# Reading a nanobody's interface with CyaY

The starting design is a 113-residue nanobody that lies across the beta sheet of CyaY, an iron donor protein from Betaproteobacteria. Nothing here has been tested in an assay: the structures and all effects on binding are a model's predictions.

The target sequence is: MMVRRFHDGGSMTETEYLEKIESAFAWIEAQVDGWNQSYDMVIETGRHGPVLETEFESGQKIITNAQAPTQQLWMASQYGAHHFVLTTEGWLDTRGAGLFEQVFASHASRLASVDCAPKGRTEDF

The starting nanobody is: DVQLVESGGGLVQPGGSLRLSCAASESIFDDDIMAWYRQGPGEQRELVAVIVTVSIRIYADSVKGRFTISRDNAKNMVYLLMSNLRPEDTAVYYCNRADDGPWGQGTQVTVSS

Residues are numbered sequentially along each chain, not by an antibody scheme. In the binder's CDR1, D31 and D32 hydrogen-bond to the target's N65 and Q67, while I33 rests on N65, W74 and A76. CDR2 gathers V52, I56 and I58 around the target's I63, and CDR3 reaches across the target's W74, H83 and R95.

Each mutant is built on the best design so far, called the parent, and compared with it.

## The middle of the sheet and CDR3

Does predicted binding survive I33->M in CDR1? Yes, and it improves greatly. Isoleucine touches the target's N65, W74 and A76. Methionine keeps W74 and A76, gives up N65 and reaches I63 and M75. Its longer, unbranched side chain probably settles more easily into this largely hydrophobic patch. CDR2 also gains contacts with the target's V51 and Q78, and this mutant becomes the parent.

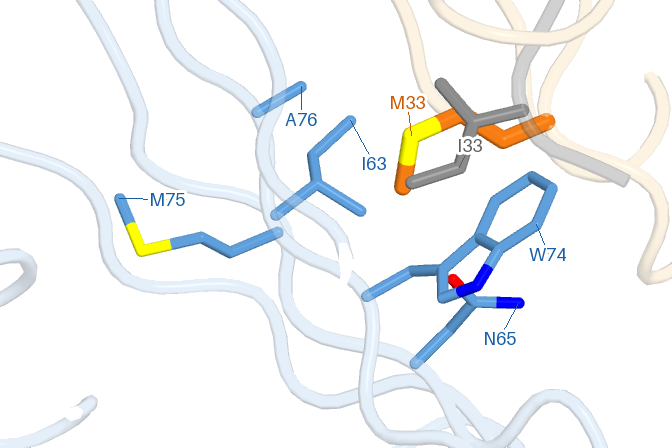
I33->M beside the target's I63, N65, W74, M75 and A76, with the old side chain gray, the new one orange and target residues blue. Only one of the repeated predictions is pictured each time, with dashes for its possible hydrogen bonds; the text goes by what most predictions agree on, which may be fewer bonds.

Is the D99->Q mutant, changed in CDR3, predicted to bind more tightly than the parent? Yes, more tightly. Aspartate makes a salt bridge and a backbone hydrogen bond with the target's R95. Glutamine instead hydrogen-bonds to H83 and T94 and lies against H83 and R95. A longer amide that can both donate and accept hydrogen bonds seems worth more here than the charge pair. Q99 is carried forward.

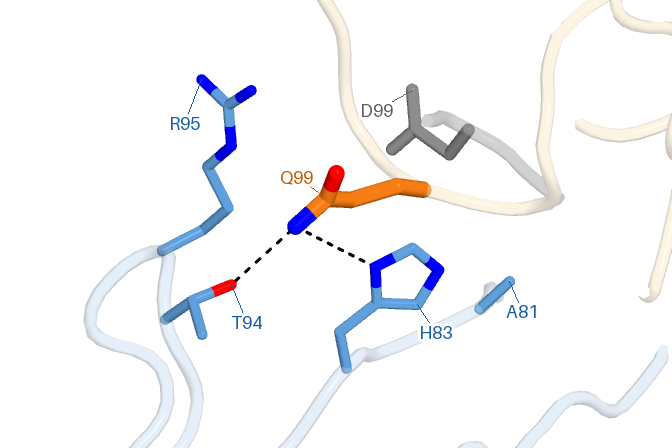
D99->Q with the target's A81, H83, T94 and R95.

Does A98->G, next door, loosen the modelled hold on the target? Yes, severely. Alanine's backbone hydrogen-bonds to the target's H83, whereas glycine only grazes A81 and H83. Q99 and D100 find new contacts, but M33 loses I63 and N65. Glycine's extra freedom may unsettle the loop conformation that supports the backbone bond, so A98 stays.

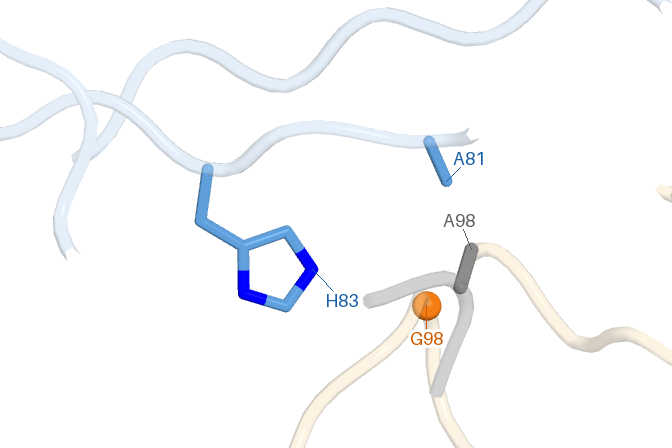
A98->G with the target's A81 and H83.

Imagine the parent with only M33->F changed: how would its predicted affinity compare? It is far lower. Phenylalanine touches the same target residues as methionine: I63, N65, W74, M75 and A76. The losses are in CDR2, where V52 leaves the target's V51 and I56 leaves H48 and E53. The rigid ring may prop the binder away from the sheet, so an unchanged set of neighbors need not mean an equally good fit.

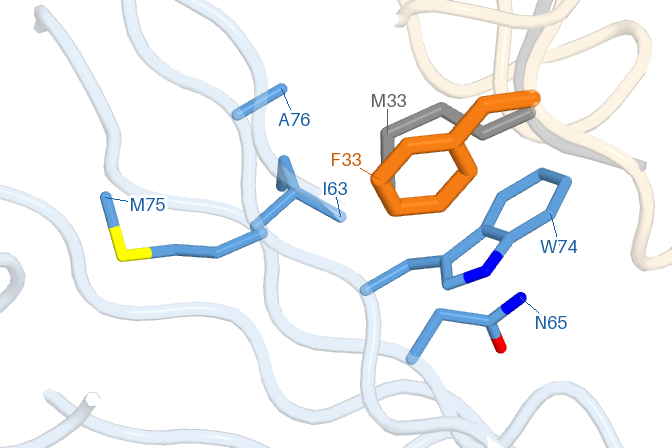
M33->F with the target's I63, N65, W74, M75 and A76.

Does G101->S in CDR3 help or harm predicted binding? It harms it badly. Glycine's backbone hydrogen-bonds to the target's R95, while serine makes no lasting contact, and the binder's M33 and V52 lose contacts too. The loop may need a backbone shape that glycine adopts most easily.

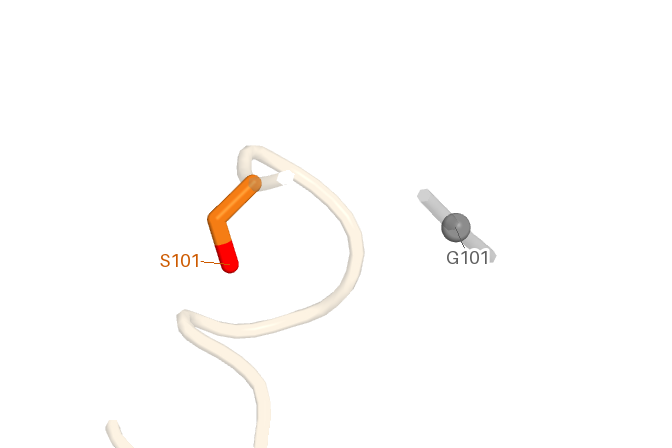
G101->S, with the old binder laid onto the new pose and no target residue close enough to draw.

Does modelled binding come through D32->N in CDR1 intact? No, it weakens. Both side chains hydrogen-bond to the target's Q67, so the contacts don't explain the drop. The negative charge may matter, since it is the main difference between them.

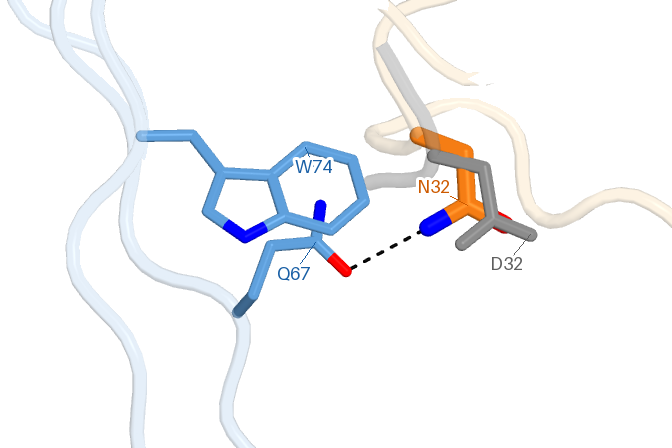
D32->N with the target's Q67 and W74.

Is G101->E expected to bind more tightly than the parent? No, far less tightly. Glutamate trades glycine's backbone hydrogen bond to the target's R95 for a salt bridge with the same residue. Meanwhile Q99 no longer lies against H83, and V52 loses the target's V51 and I63. With serine also faring poorly, the likely lesson is that this position has little tolerance for a side chain, even a well-paired one.

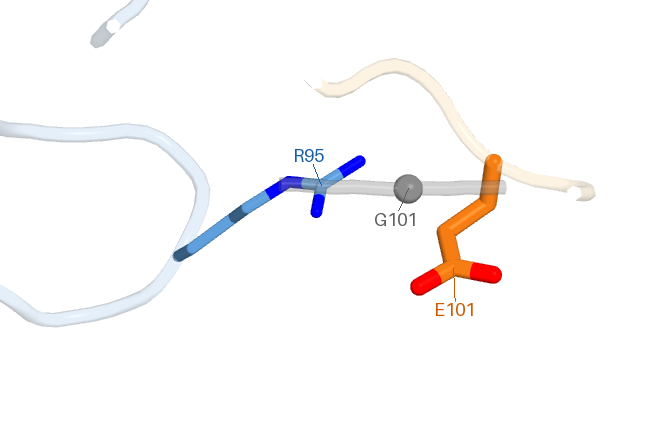
G101->E with the target's R95.

Does D100->Y in CDR3 reduce the predicted grip? Yes, sharply. Aspartate only skims the target's A81 and R95, and tyrosine settles against H83. Farther away, the binder loses contacts with the target's V51, E53 and Q78. Fitting the ring may shift the whole pose, or the missing charge near R95 may matter. D100 is retained.

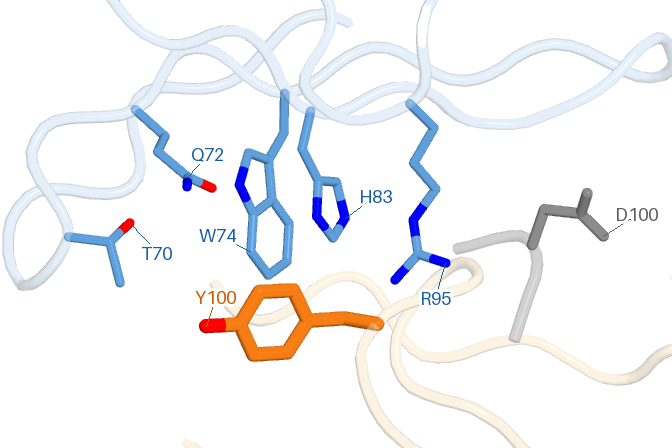
D100->Y with the target's T70, Q72, W74, H83 and R95, the old binder laid onto the new pose.

## CDR2 and its CDR1 neighbors

Suppose a mutant differs from the parent by R57->T and I58->N, both in CDR2: where does its computed affinity land? Higher than the parent's. Arginine only brushes the target's K61 and I63, while threonine makes a backbone hydrogen bond to K61. Isoleucine spreads over K61, I63, A76, S77 and Q78, while asparagine stays against K61 and hydrogen-bonds to its backbone and to Q60.

Polar pairing along this strand appears to outweigh the lost packing, which includes some at the binder's M33 and V52. Neither mutation can be credited alone, and both enter the new parent.

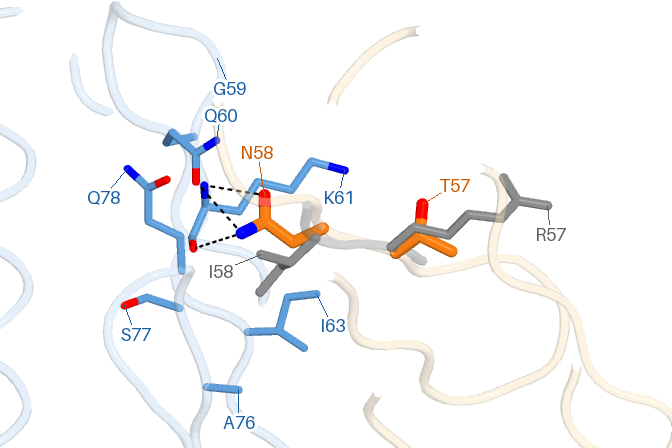
R57->T and I58->N with the target's G59, Q60, K61, I63, A76, S77 and Q78.

Do V52->T and T53->V together help or harm modelled binding? Neither, really. At the binder's position 52, threonine keeps valine's contact with the target's V51 but drops N65. Position 53 is marginal either way, near V51 before and P50 after. CDR1 gains a little packing, which may offset the loss, and the parent stands.

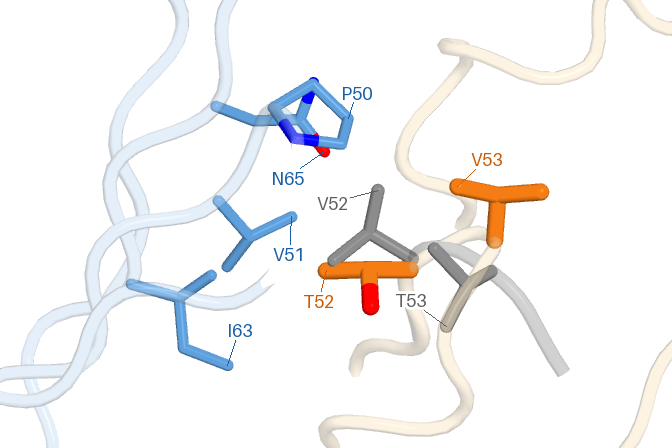
V52->T and T53->V with the target's P50, V51, I63 and N65.

Does predicted binding survive Y59->I in CDR2? Yes, essentially unchanged. Both residues hydrogen-bond to the target's Q60 through their backbone, which probably makes the ring dispensable. With no gain, Y59 stays.

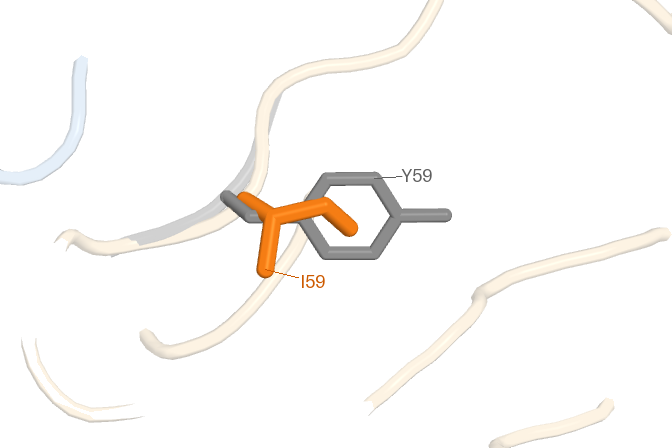
Y59->I, with no target residue close enough to draw.

Is D31->S, in CDR1, modelled to bind more tightly than the parent? No, about as tightly, and it is not adopted. Serine preserves aspartate's backbone hydrogen bond to the target's N65. The charge here seems to contribute little.

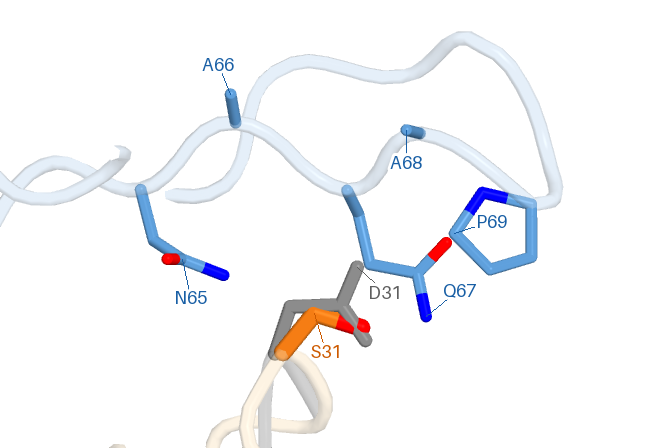
D31->S with the target's N65, A66, Q67, A68 and P69.

Does I56->V in CDR2 weaken the computed hold? No, the hold is about the same. The shorter valine no longer reaches the target's H48 but still covers V51, E53 and I63, which suggests that H48 is peripheral. The parent keeps I56.

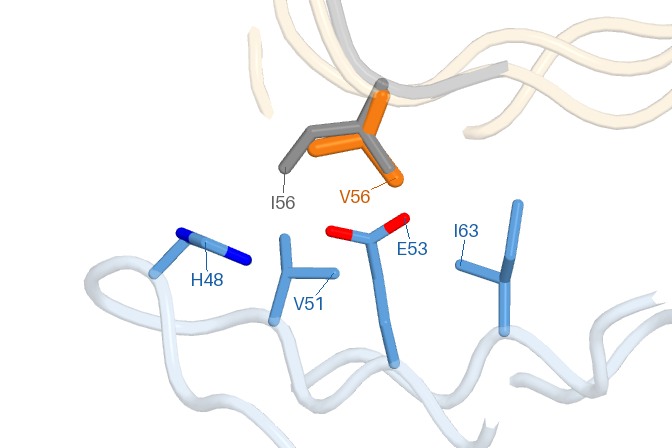
I56->V with the target's H48, V51, E53 and I63.

Picture the parent with just D31->N: how does its predicted affinity compare? It is roughly unchanged, so D31 remains. The backbone hydrogen bond to the target's N65 persists, and the binder's D100 picks up one to R95 without evident benefit. As with serine, the main chain seems to do the work at position 31.

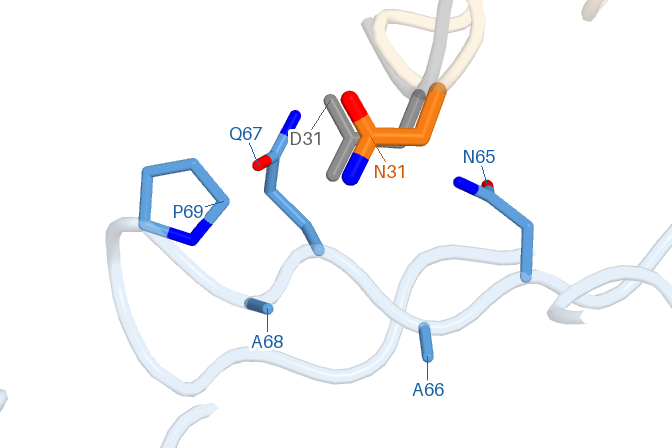
D31->N with the target's N65, A66, Q67, A68 and P69.

Is N58->D in CDR2 a help or a harm to expected binding? A harm. Aspartate keeps asparagine's contacts with the target's K61 but loses the hydrogen bond to Q60. The binder's V50 and D61 also lose contacts with A76 and Q78, though D100 gains some around A81. A neutral amide, able to donate a hydrogen bond, apparently suits this spot better than a carboxylate, even beside a lysine.

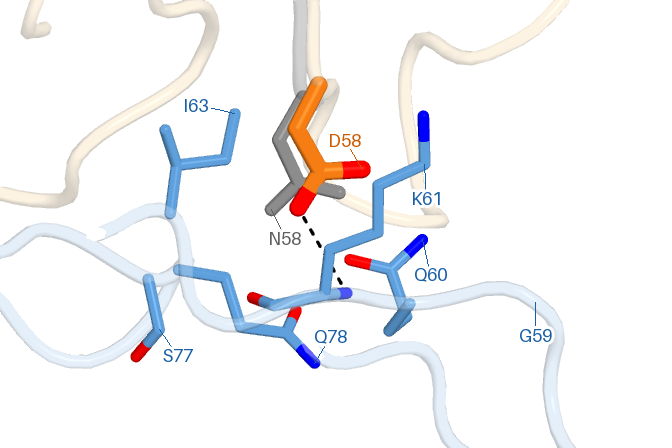
N58->D with the target's G59, Q60, K61, I63, S77 and Q78.

## The loops around W74 and H83

Does modelled binding withstand D32->N in CDR1 together with D100->S in CDR3? No, it weakens greatly. Position 32 goes from a hydrogen bond with the target's Q67 to a faint touch, while position 100 remains marginal, now near H83 and R95. The binder's Q99 and G101 lose their hydrogen bonds to T94 and R95. D32->N alone cost less on an earlier parent, hinting that D100 helps hold CDR3 in place, but D100->S is never tried by itself.

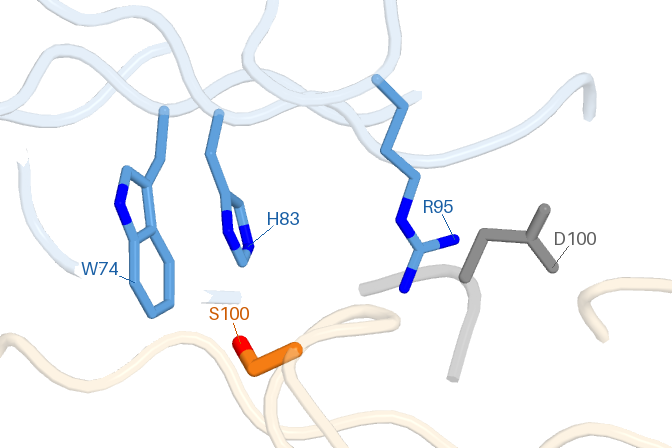
D100->S with the target's W74, H83 and R95, the old binder laid onto the new pose.

Is the CDR3 mutant R97->L predicted to bind more tightly than the parent? No, about equally, and the parent is unchanged. Like arginine, leucine rests against the target's W74 and makes a backbone hydrogen bond to H83, and it adds a contact with R5. The aliphatic part of the side chain probably matters more than its charge.

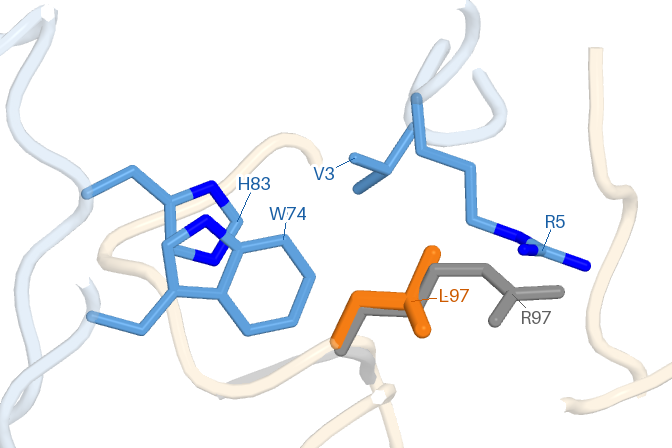
R97->L with the target's V3, R5, W74 and H83.

Does A98->V in CDR3 reduce the predicted hold? Yes, by a lot. Valine keeps the backbone hydrogen bond to the target's H83 and adds contact with A81. However, the binder's R97 comes off W74, Q99 loses its hydrogen bond to H83, and V52 leaves N65. Taken with glycine, this suggests a tight size window, with alanine steadying the loop without crowding it.

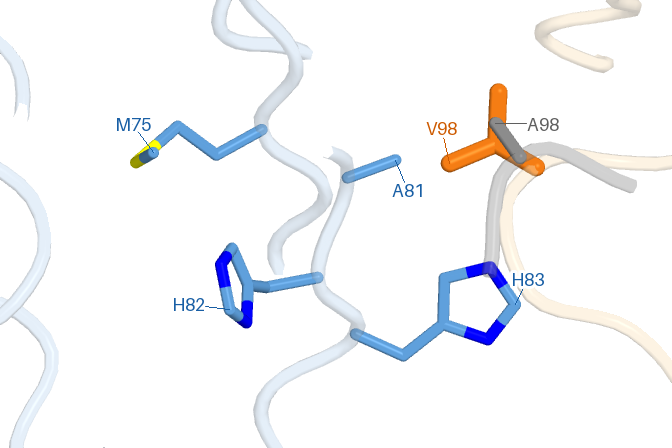
A98->V with the target's M75, A81, H82 and H83.

Imagine combining D32->L in CDR1 with N58->G in CDR2: how would the computed affinity compare? It is lower than the parent's. Leucine gives up the hydrogen bond to the target's Q67 and leans on W74. Glycine loses asparagine's bonds to Q60 and K61 and only grazes I63. New CDR1 contacts with the target's P50, Q67 and P69 apparently fail to compensate, though the cost cannot be divided between the mutations.

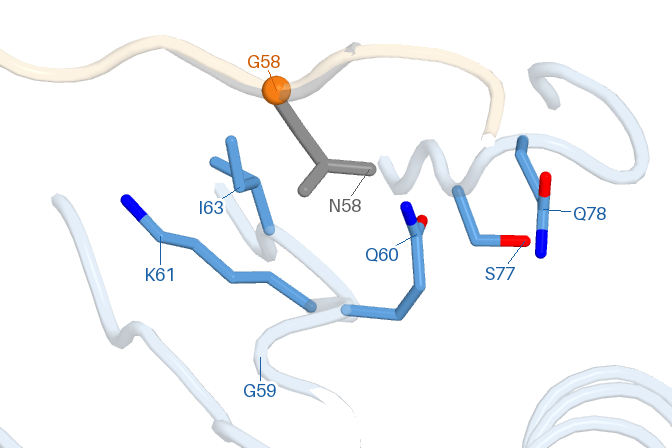
N58->G with the target's G59, Q60, K61, I63, S77 and Q78.

## What CyaY asks of a binder

The best design overall carries I33->M, R57->T, I58->N and D99->Q. It is predicted to bind far better than the starting nanobody, with a confidently modelled interface.

Its sequence is: DVQLVESGGGLVQPGGSLRLSCAASESIFDDDMMAWYRQGPGEQRELVAVIVTVSITNYADSVKGRFTISRDNAKNMVYLLMSNLRPEDTAVYYCNRAQDGPWGQGTQVTVSS

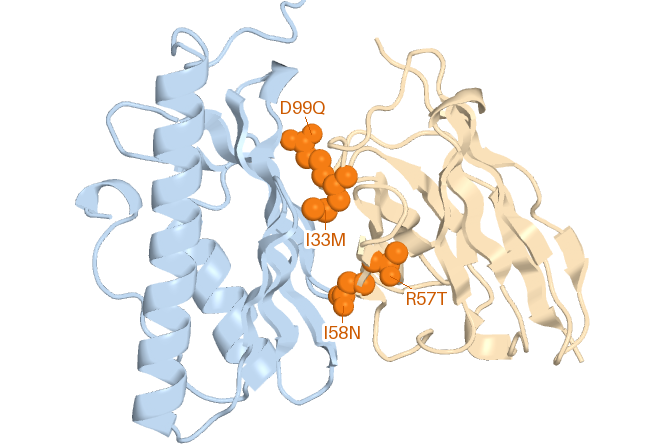
The final complex, with the target pale blue, the binder pale orange and the side chains that differ from the start as orange spheres.

At the center, the predictions favor a flexible hydrophobic side chain, methionine, at binder position 33, over the target's I63, W74 and A76. In CDR2 they favor T57 with the neutral amide N58 along the target's Q60 and K61. In CDR3 they favor Q99 reaching the target's H83 and T94, with a small alanine at 98 and glycine at 101 making backbone bonds to H83 and R95. Aspartate is preferred at 32, facing the target's Q67, and is the safest choice seen at 100.

There is more latitude at binder positions 31 and 59, which bond through the backbone, and at 56 and 97, where a smaller aliphatic side chain is predicted to do about as well. The predictions argue against aromatic rings at 33 or 100, a carboxylate at 58, shrinking or enlarging A98, and adding a side chain at 101. A new contact or salt bridge deserves caution whenever it comes with lost contacts elsewhere on the sheet.